# Side-chain recognition between an antibody Fv and translation initiation factor 2 subunit beta

The target is translation initiation factor 2 subunit beta from Metallosphaera sedula.

Target sequence: MSERDKLYHVLLDRLYAKLPKKDLASETQTLPTLSIINVGNTTIIRNFSEYCDRIRREDKICMRYLLKELAAAGSISENGQLMIQGKFSNAIVNTFMDRFLKTYVQCSTCKSLDTVLVKDKKIWYIQCLACGAKNPVKPL

Starting Fv, with heavy (HC) and light (LC) chains each numbered sequentially: VH: EVQLVQSGAEVKKPGSSVKVSCKASGYTSSKDGIHWVRQAPGQGLEWIGEIFFRNGNTNYNQKFKDRATLTVDKSTSTAYMELSSLRSEDTAVYYCARRLVSGLSGLFFDIWGQGTLVTVSS VL: DIQMTQSPSSVSASVGDRVTITCKASQGISIYFAWYQQKPGKSPKLLIYAAGNRASGVPSRFSDSGSGTDFTLTISSLQPEDFATYFCQQSRELTPTFGGGTKVEIK

Co-folded model of the target and the binder:
Amino acid sequence: MSERDKLYHVLLDRLYAKLPKKDLASETQTLPTLSIINVGNTTIIRNFSEYCDRIRREDKICMRYLLKELAAAGSISENGQLMIQGKFSNAIVNTFMDRFLKTYVQCSTCKSLDTVLVKDKKIWYIQCLACGAKNPVKPL
Amino acid sequence: EVQLVQSGAEVKKPGSSVKVSCKASGYTSSKDGIHWVRQAPGQGLEWIGEIFFRNGNTNYNQKFKDRATLTVDKSTSTAYMELSSLRSEDTAVYYCARRLVSGLSGLFFDIWGQGTLVTVSS
Amino acid sequence: DIQMTQSPSSVSASVGDRVTITCKASQGISIYFAWYQQKPGKSPKLLIYAAGNRASGVPSRFSDSGSGTDFTLTISSLQPEDFATYFCQQSRELTPTFGGGTKVEIK
């Protein structure tokens, strides 16, 4: 790498250091907290569809992942609530939804959550709006 | 101070190609994306595509993917949009734009080039 | 692609008037929408983005409302510099799309 190239990268790093770090924190801060309650032997996520919409994912895709990890059956109501058969703690549900974020939402290159899921025939990939990276993911 | 400065107006014949340049100044843009948007006379805005200086990644509006080619030259901080097989309906002002980089995410454009008029006539 | 349908196509108004412009998305776009102002011969200017975030230097007389599919831009007291064309835009998906525009003209 030439001395000119090294200077260019130093100047780029200085520019990015001046950007508010809260851009990434703001993405995290804009996600609603999952509203999880237990009613008898049923776990209900009351704001499930709203949460999925904020991360630009179909709620049925989010559900497919979560139900597989919980080894449970469930369905989404007309009001956007996820109804899960079984009694699951907030901690367990949030753990698996955080894994969903890291696997199917977060850009593996720049760590931004500002992404979309693209289905091109049988190939799924995460397209990052922040850095343009395309990261393949396993179809659900 | 961030500016996007575009190349000058062009007059083209149908079937030819045009290449519009967009020079980014006042910031280092090797990690930033440049977007291209056009506006036909008296009409609304139409997104063509994006390219990132850092990695050359592109994403195109499906309408343009077979005719548009976006490139970057990192050494000059310049992005290029080439549109081939031009038709009269391609007559428009072509803008380059920068994505807003602060706050909540999304493709919202806060810095725009001055525009480049491309006229396609026989 | 998500279609953005903007209305009205034009409005005649006087200085001091309250002006309301609407935009409807063909499907839900959550908070991923923005409003732009464009004066003749000039580039678009971002006004408001992502549910009520006013761009730098934009006067408080510009406000927006709505979420999901129905969105409104309001100019509470029209000023001479506000005579322009206004566009809505969605960014819910990879291909952003714009409304057809609303021209605000002197009555």
């Amino acid at each position: 790498m030439s001395e000119r190239d090294k200077l260019y990268h130093v100047l780029l790093d200085r520019l990015y250091a001046k950007l508010p770090k809260k851009d990434l924190a703001s993405e995290t801060q804009t996600l609603p907290t999952l509203s999880i309650i237990n009613v008898g032997n049923t776990t209900i996520i009351r704001n499930f569809s709203e949460y999925c919409d904020r991360i630009r994912r179909e709620d049925k895709i989010c559900m497919r992942y979560l139900l597989k990890e919980l080894a449970a059956a469930g369905s989404i109501s007309e009001n956007g609530q996820l109804m899960i058969q079984g009694k699951f703690s907030n901690a367990i549900v949030n753990t698996f939804m955080d894994r969903f974020l890291k696997t199917y939402v977060q850009c593996s290159t720049c760590k931004s959550l500002d992404t979309v899921l693209v289905k091109d025939k049988k190939i799924w990939y995460i397209q990052c709006l922040a850095c343009g990276a395309k990261n393949p993911v396993k179809p659900l | 101070e961030v500016q996007l400065v575009q190349s000058g107006a062009e007059v083209k014949k149908p079937g030819s190609s045009v290449k519009v340049s967009c020079k980014a100044s006042g910031y280092t843009s090797s990690k930033d994306g440049i977007h291209w948007v056009r506006q036909a006379p008296g009409q609304g805005l139409e997104w063509i595509g994006e390219i990132f200086f850092r990695n050359g990644n592109t994403n195109y509006n499906q309408k343009f993917k077979d005719r548009a080619t976006l490139t970057v030259d990192k050494s000059t901080s310049t992005a290029y949009m080439e549109l081939s097989s031009l038709r009269s309906e391609d007559t428009a002002v072509y803008y380059c734009a920068r994505r807003l980089v602060s706050g909540l995410s999304g493709l919202f454009f806060d810095i725009w080039g001055q525009g480049t008029l491309v006229t396609v006539s026989s | 692609d998500i279609q953005m349908t903007q209305s009205p196509s034009s409005v005649s108004a006087s200085v001091g008037d309250r002006v309301t412009i609407t935009c409807k998305a063909s499907q839900g776009i959550s908070i991923y929408f923005a409003w732009y102002q464009q004066k003749p011969g000039k580039s678009p200017k971002l006004l408001i983005y992502a549910a009520g975030n006013r761009a730098s230097g934009v006067p408080s007389r510009f406000s927006d409302s709505g979420s999901g599919t129905d969105f409104t831009l309001t100019i509470s007291s029209l000023q001479p510099e506000d005579f322009a064309t206004y566009f809505c835009q969605q960014s819910r998906e990879l291909t952003p799309t714009f409304g057809g525009g609303t021209k605000v003209e002197i009555k």

All structures here are modeled, and the effects on binding are computed estimates that no experiment has tested.

1. Under HC S105R and LC Y32G, predicted affinity goes down from that of the starting design, which remains the baseline. LC Y32 lies against target R56 and hydrogen-bonds to the backbone of target R54, and glycine does neither. HC R105 only grazes the target, while HC G106 loses its backbone hydrogen bond to target D114. Removing the aromatic ring is a plausible cause, though either change could contribute.

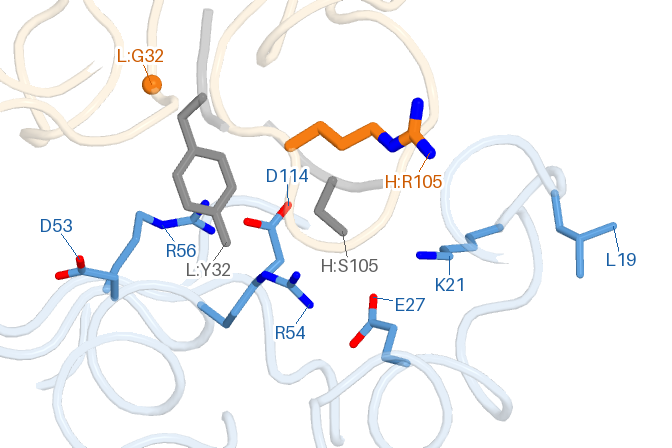
HC S105R and LC Y32G are shown with target R54, R56 and D114, with old side chains gray, new ones orange and target residues blue. Throughout, dashed lines are the polar contacts of just the one model drawn; a bond that most other predictions lack is treated as absent in the text.

2. What HC K31Y and HC S102N do, basically, is leave predicted binding as it was. HC position 31 trades target Y16 for target K21, and HC Y27 takes over the Y16 contact as the pose shifts. HC N102 just reaches target D23. The exchanges appear to balance, and neither change is kept.

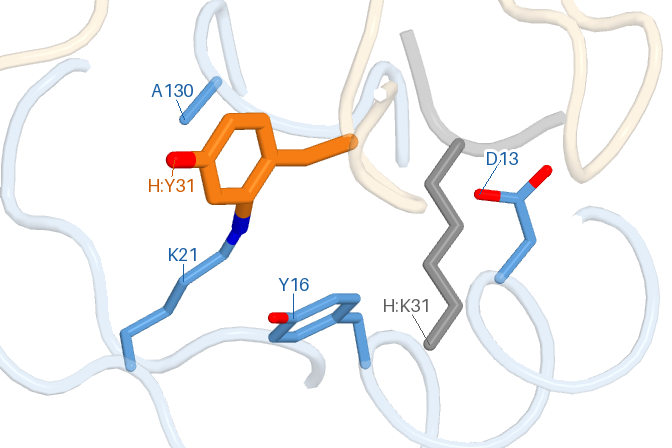
HC K31Y is shown with target D13, Y16, K21 and A130.

3. In the mutant with HC F52L, N55W and L104Y plus LC S30Y, predicted binding is far weaker than in the baseline. Beforehand, HC F52 covers the target's A130–G132 segment, HC N55 hydrogen-bonds to the backbone of target C131, and LC S30 meets target D53. The mutant cannot be placed reliably, so its contacts offer no explanation.

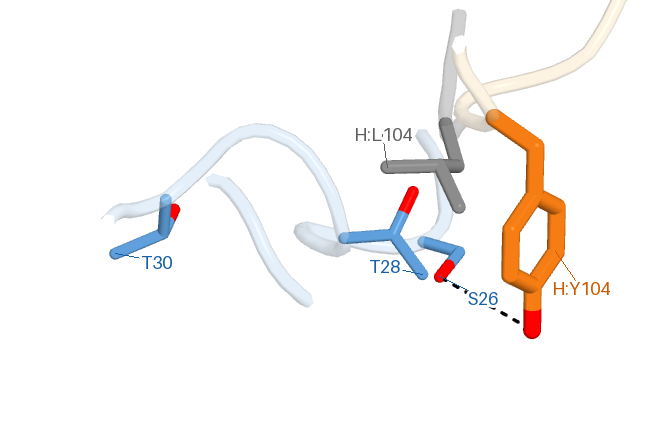
HC L104Y is shown with target S26, T28 and T30.

4. Relative to the baseline, HC G103K and S105P with LC P96V raise predicted affinity. HC P105 rests on target D114, which serine only brushed, and proline's restricted backbone may steady the CDR-H3 loop. HC K103 grazes target T30, while LC position 96 makes no steady contact before or after. No single change can be credited, and all three enter the baseline.

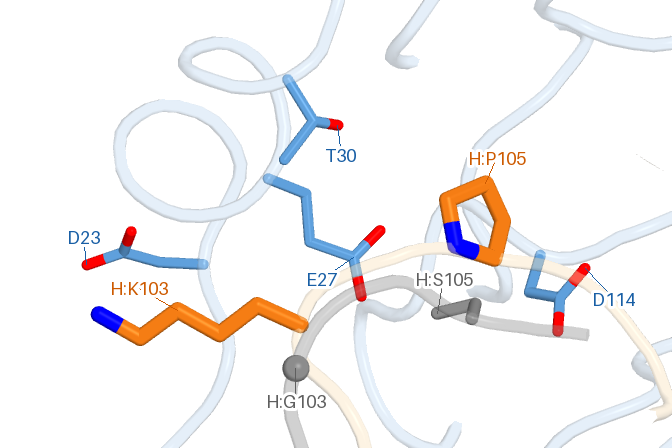
HC S105P and G103K are shown with target D23, E27, T30 and D114.

5. With HC F52I, N55I and N57F in place, predicted binding falls sharply. The two asparagines hydrogen-bond to the target backbone at C131 and G132, which their nonpolar replacements cannot do. Of the phenylalanine's contacts, HC I52 retains only target C131. Although HC F57 reaches target Q127, hydrophobic contact seems a poor substitute for the original fit.

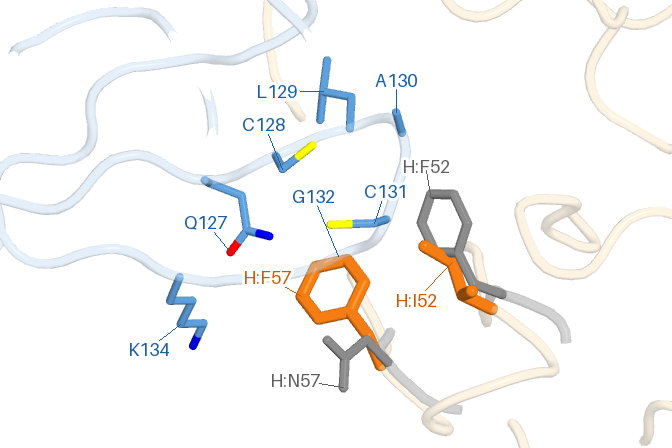
HC F52I and N57F are shown with target Q127, A130, C131 and G132.

6. The mutant assessed here carries HC N55Y with LC Y32I and R92E, and its predicted binding is far weaker than the baseline's. LC R92 forms a salt bridge with target D53, which glutamate would be expected to repel. The LC Y32 ring and HC N55 amide also disappear. No dependable pose emerges, so these explanations remain conjecture.

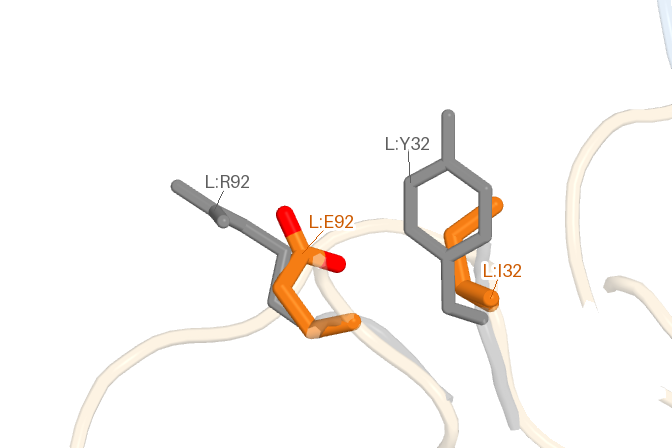
LC R92E and Y32I are shown with the old binder overlaid on the new pose and no target residue close enough to draw.

7. Under HC F52Y, L104W and P105H, predicted affinity holds steady. HC Y52 keeps an aromatic ring against target C131 and G132 and adds a hydrogen bond to the target's L129 backbone. HC W104 lies on target T30, and HC H105 bonds to target E27. Losses elsewhere, including the HC N55 hydrogen bond, may offset these gains. The baseline stands.

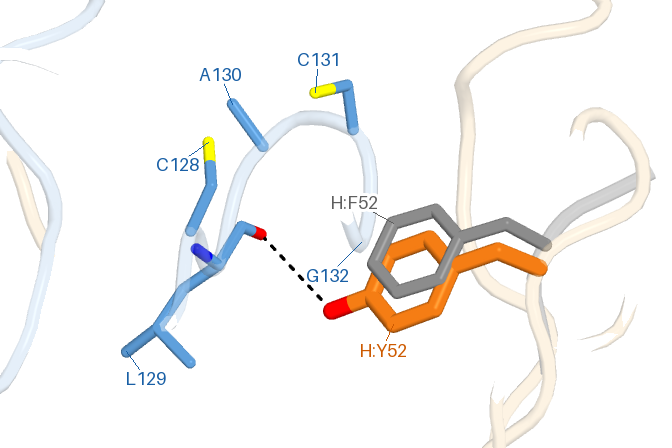
HC F52Y is shown with target C128 through G132.

8. What HC F52M and G106H do is greatly reduce predicted binding. Methionine keeps target C131 and G132 but gives up A130. The backbone hydrogen bond from HC G106 to target D114 is lost, and histidine makes only glancing contact. The loop may need glycine's small size or flexibility here, although the missing ring at HC 52 could matter as much.

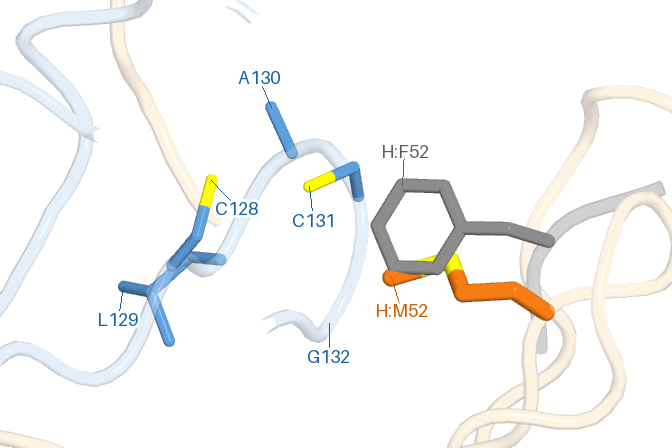
HC F52M is shown with target C128 through G132.

9. In the mutant with HC Y27F, K31F, K103S and L104Y, predicted binding is about as strong as in the baseline. HC position 31 leaves target Y16, but HC S103 takes up that contact and bonds through its backbone to target D13. HC F27 meets target A17, while HC Y104 finds no steady partner. These contacts look interchangeable, and the changes are dropped.

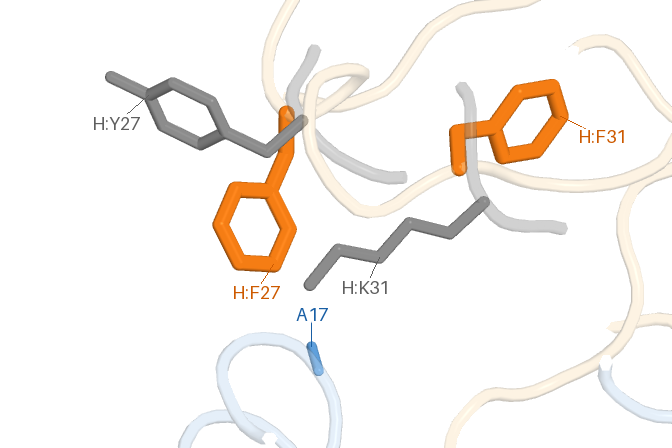
HC Y27F and K31F are shown with target A17, with the old binder overlaid on the new pose.

10. Against the baseline, HC K31F and L107M with LC S91W and L94H lower predicted affinity by a wide margin. All four new side chains touch the target, with HC F31 reaching target A130 and C131. However, the hydrogen bonds from LC S91 to target R56 and from HC N55 to target C131 are lost. The added bulk may push the Fv out of a better arrangement.

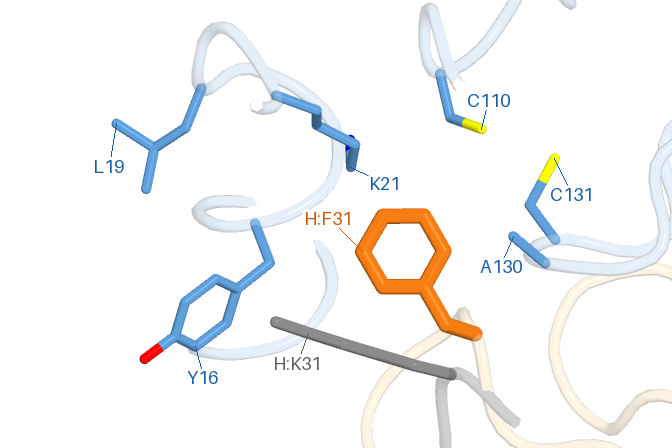
HC K31F is shown with target Y16, K21, C110, A130 and C131.

11. With HC N57T and P105T and LC S30K and L94T in place, predicted binding falls steeply. LC K30 gains a salt bridge to target D53, and the HC T105 backbone bonds to target R56. Yet HC position 57, HC G106 and LC Y32 lose their hydrogen bonds to target G132, D114 and R54, respectively. The new polar pairs apparently cannot compensate.

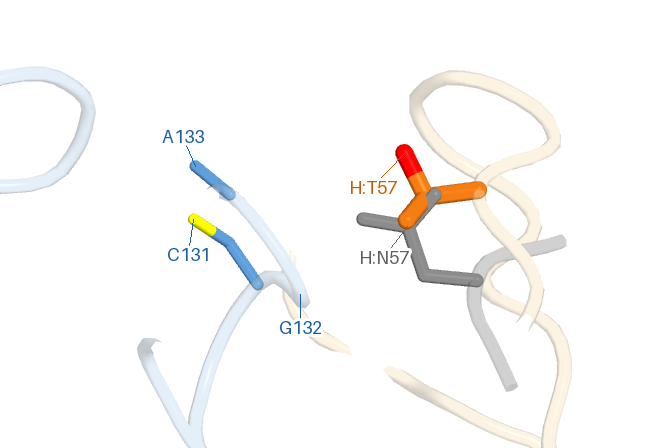
HC N57T is shown with target C131, G132 and A133.

12. Assessed here is the mutant with HC K31I and LC Y32F, whose predicted binding is slightly stronger than the baseline's. LC F32 loses the hydrogen bond to the target's R54 backbone but still lies against R54 and R56, suggesting that the ring matters more than the hydroxyl. Aromatic faces generally pair well with arginine. HC I31 gives up target Y16. The source of the gain is unclear, and both changes are carried forward.

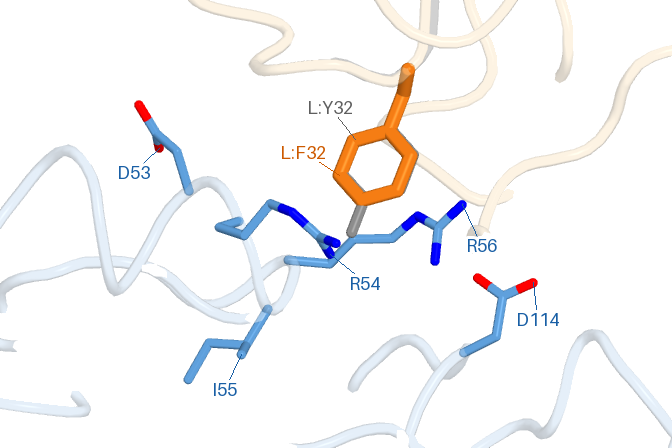
LC Y32F is shown with target D53, R54, R56 and D114.

13. Under HC T28N and LC A51G, predicted affinity is essentially unchanged. Neither position has a steady target contact before or after, which fits the neutral result. The baseline is retained.

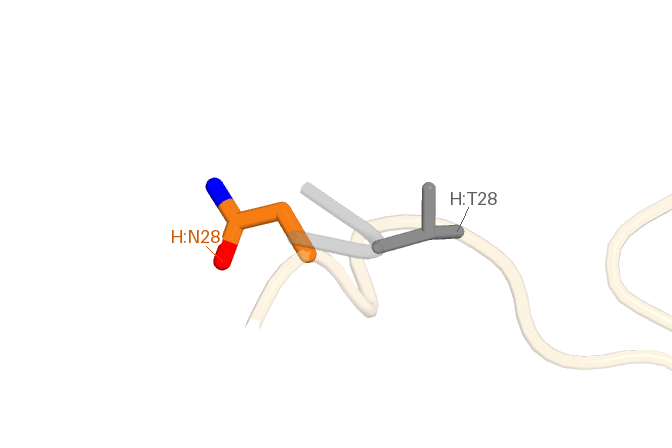
HC T28N is shown with no target residue close enough to draw.

14. What HC T28N and L107N do, together with LC I31T and E93T, is boost predicted binding slightly. HC position 107 loosens its contact with target L129, as does LC position 31 with target R54. LC R92 loses its salt bridge to target D53 and approaches the like charge of target R56. Although LC L94 gains contact with target Q127, the contacts do not explain the improvement. All four changes join the baseline.

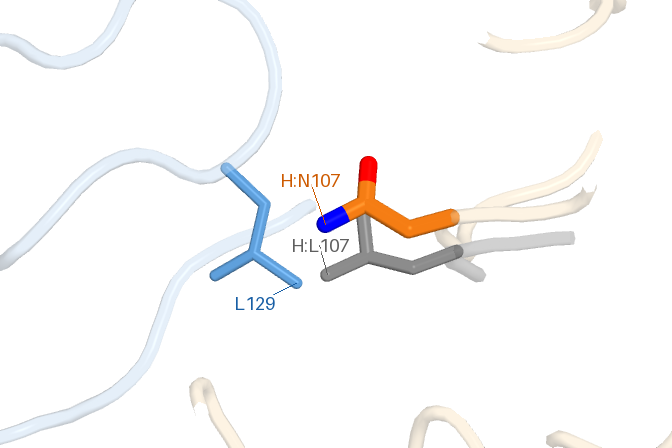
HC L107N is shown with target L129.

15. In the mutant with HC N59H and LC S30N, F32Q and L94H, predicted binding is much weaker than in the baseline. LC Q32 only skims target R54 and R56, and HC position 59 loses its hydrogen bond to target Q127. New hydrogen bonds from LC N30 to target D53 and R54 seem insufficient. The result again suggests a need for a ring at LC 32, without isolating it.

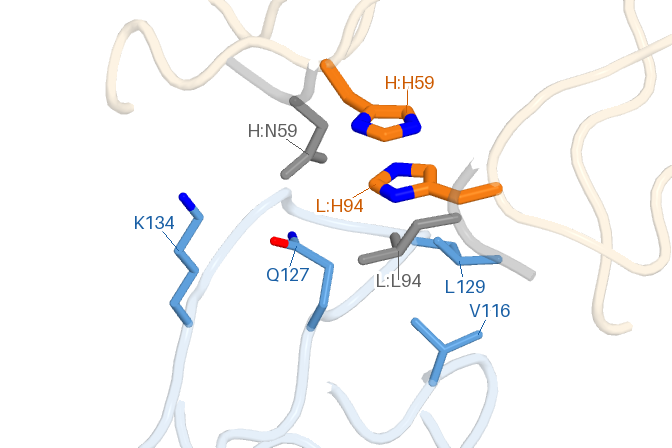
LC L94H and HC N59H are shown with target V116, Q127, L129 and K134.

16. Compared with the baseline, HC F52S and N55V with LC R92Y lower predicted affinity. LC Y92 preserves both the packing and the backbone hydrogen bond to target R56. The damage more probably lies in CDR-H2, where HC S52 covers only target C131 and HC positions 55 and 57 lose their bonds to the target backbone.

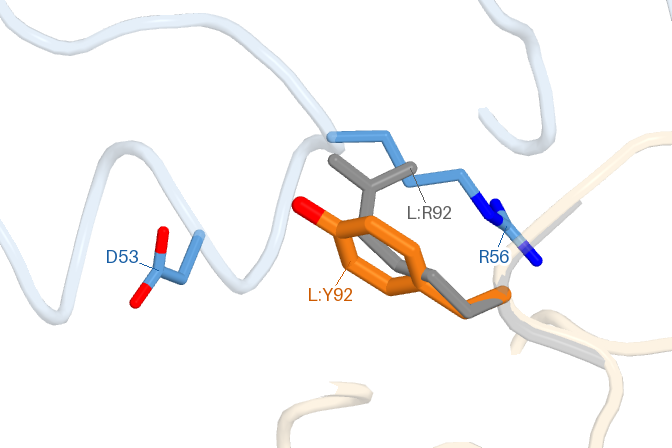
LC R92Y is shown with target D53 and R56, with the old binder overlaid on the new pose.

17. With HC I31V, S102T and L104S and LC L94I in place, predicted binding stays level. LC I94 covers target V116, Q127 and L129 just as leucine does. HC S104 lets go of target T30 at no evident net cost, and the other two positions contribute little contact. The changes are not kept.

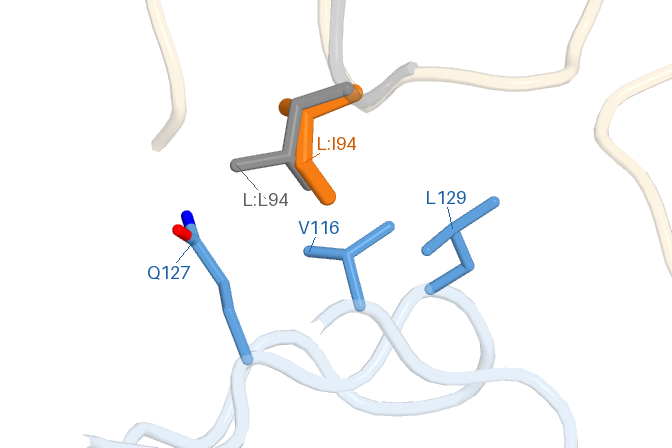
LC L94I is shown with target V116, Q127 and L129, with the old binder overlaid on the new pose.

The best design overall is mutant 14, which has a confidently modeled interface and is predicted to bind far better than the starting Fv. It carries HC T28N, K31I, G103K, S105P and L107N, with LC I31T, Y32F, E93T and P96V.

Final sequence: VH: EVQLVQSGAEVKKPGSSVKVSCKASGYNSSIDGIHWVRQAPGQGLEWIGEIFFRNGNTNYNQKFKDRATLTVDKSTSTAYMELSSLRSEDTAVYYCARRLVSKLPGNFFDIWGQGTLVTVSS VL: DIQMTQSPSSVSASVGDRVTITCKASQGISTFFAWYQQKPGKSPKLLIYAAGNRASGVPSRFSDSGSGTDFTLTISSLQPEDFATYFCQQSRTLTVTFGGGTKVEIK

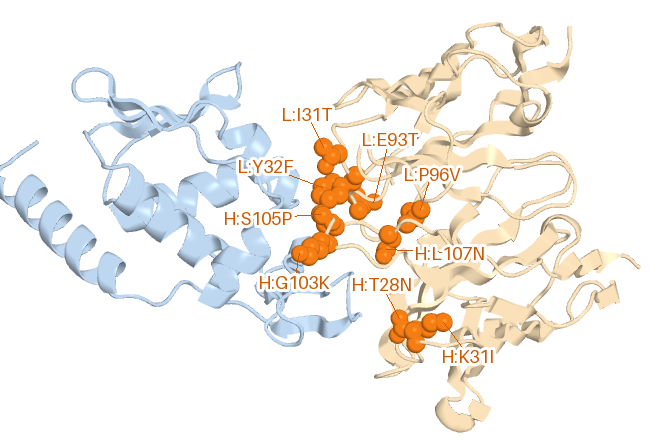
The final complex is shown with the target pale blue, the binder pale orange and side chains that differ from the start as orange spheres.

The predictions favor a binder that holds three patches, though every mutant combines changes and so each preference is an inference. At target A130–G132, they favor an aromatic ring at HC 52, with asparagines at HC 55 and 57 to hydrogen-bond to the backbone. At target D114, they favor the salt bridge from HC R99 and the backbone bond from HC G106, with proline at HC 105 as a suitable neighbor. At target R54 and R56, they favor phenylalanine or tyrosine at LC 32, supported by backbone hydrogen bonds from LC 91 and 92. Leucine or isoleucine at LC 94 suits the surface formed by target V116, Q127 and L129.

HC 28, 31 and 102–104 tolerate variety. The changes to avoid are nonaromatic residues at HC 52 or LC 32, hydrophobic replacements for the CDR-H2 asparagines, and added bulk at HC 106 or LC 91. In these models, new contacts elsewhere seldom repay disruption of the three patches.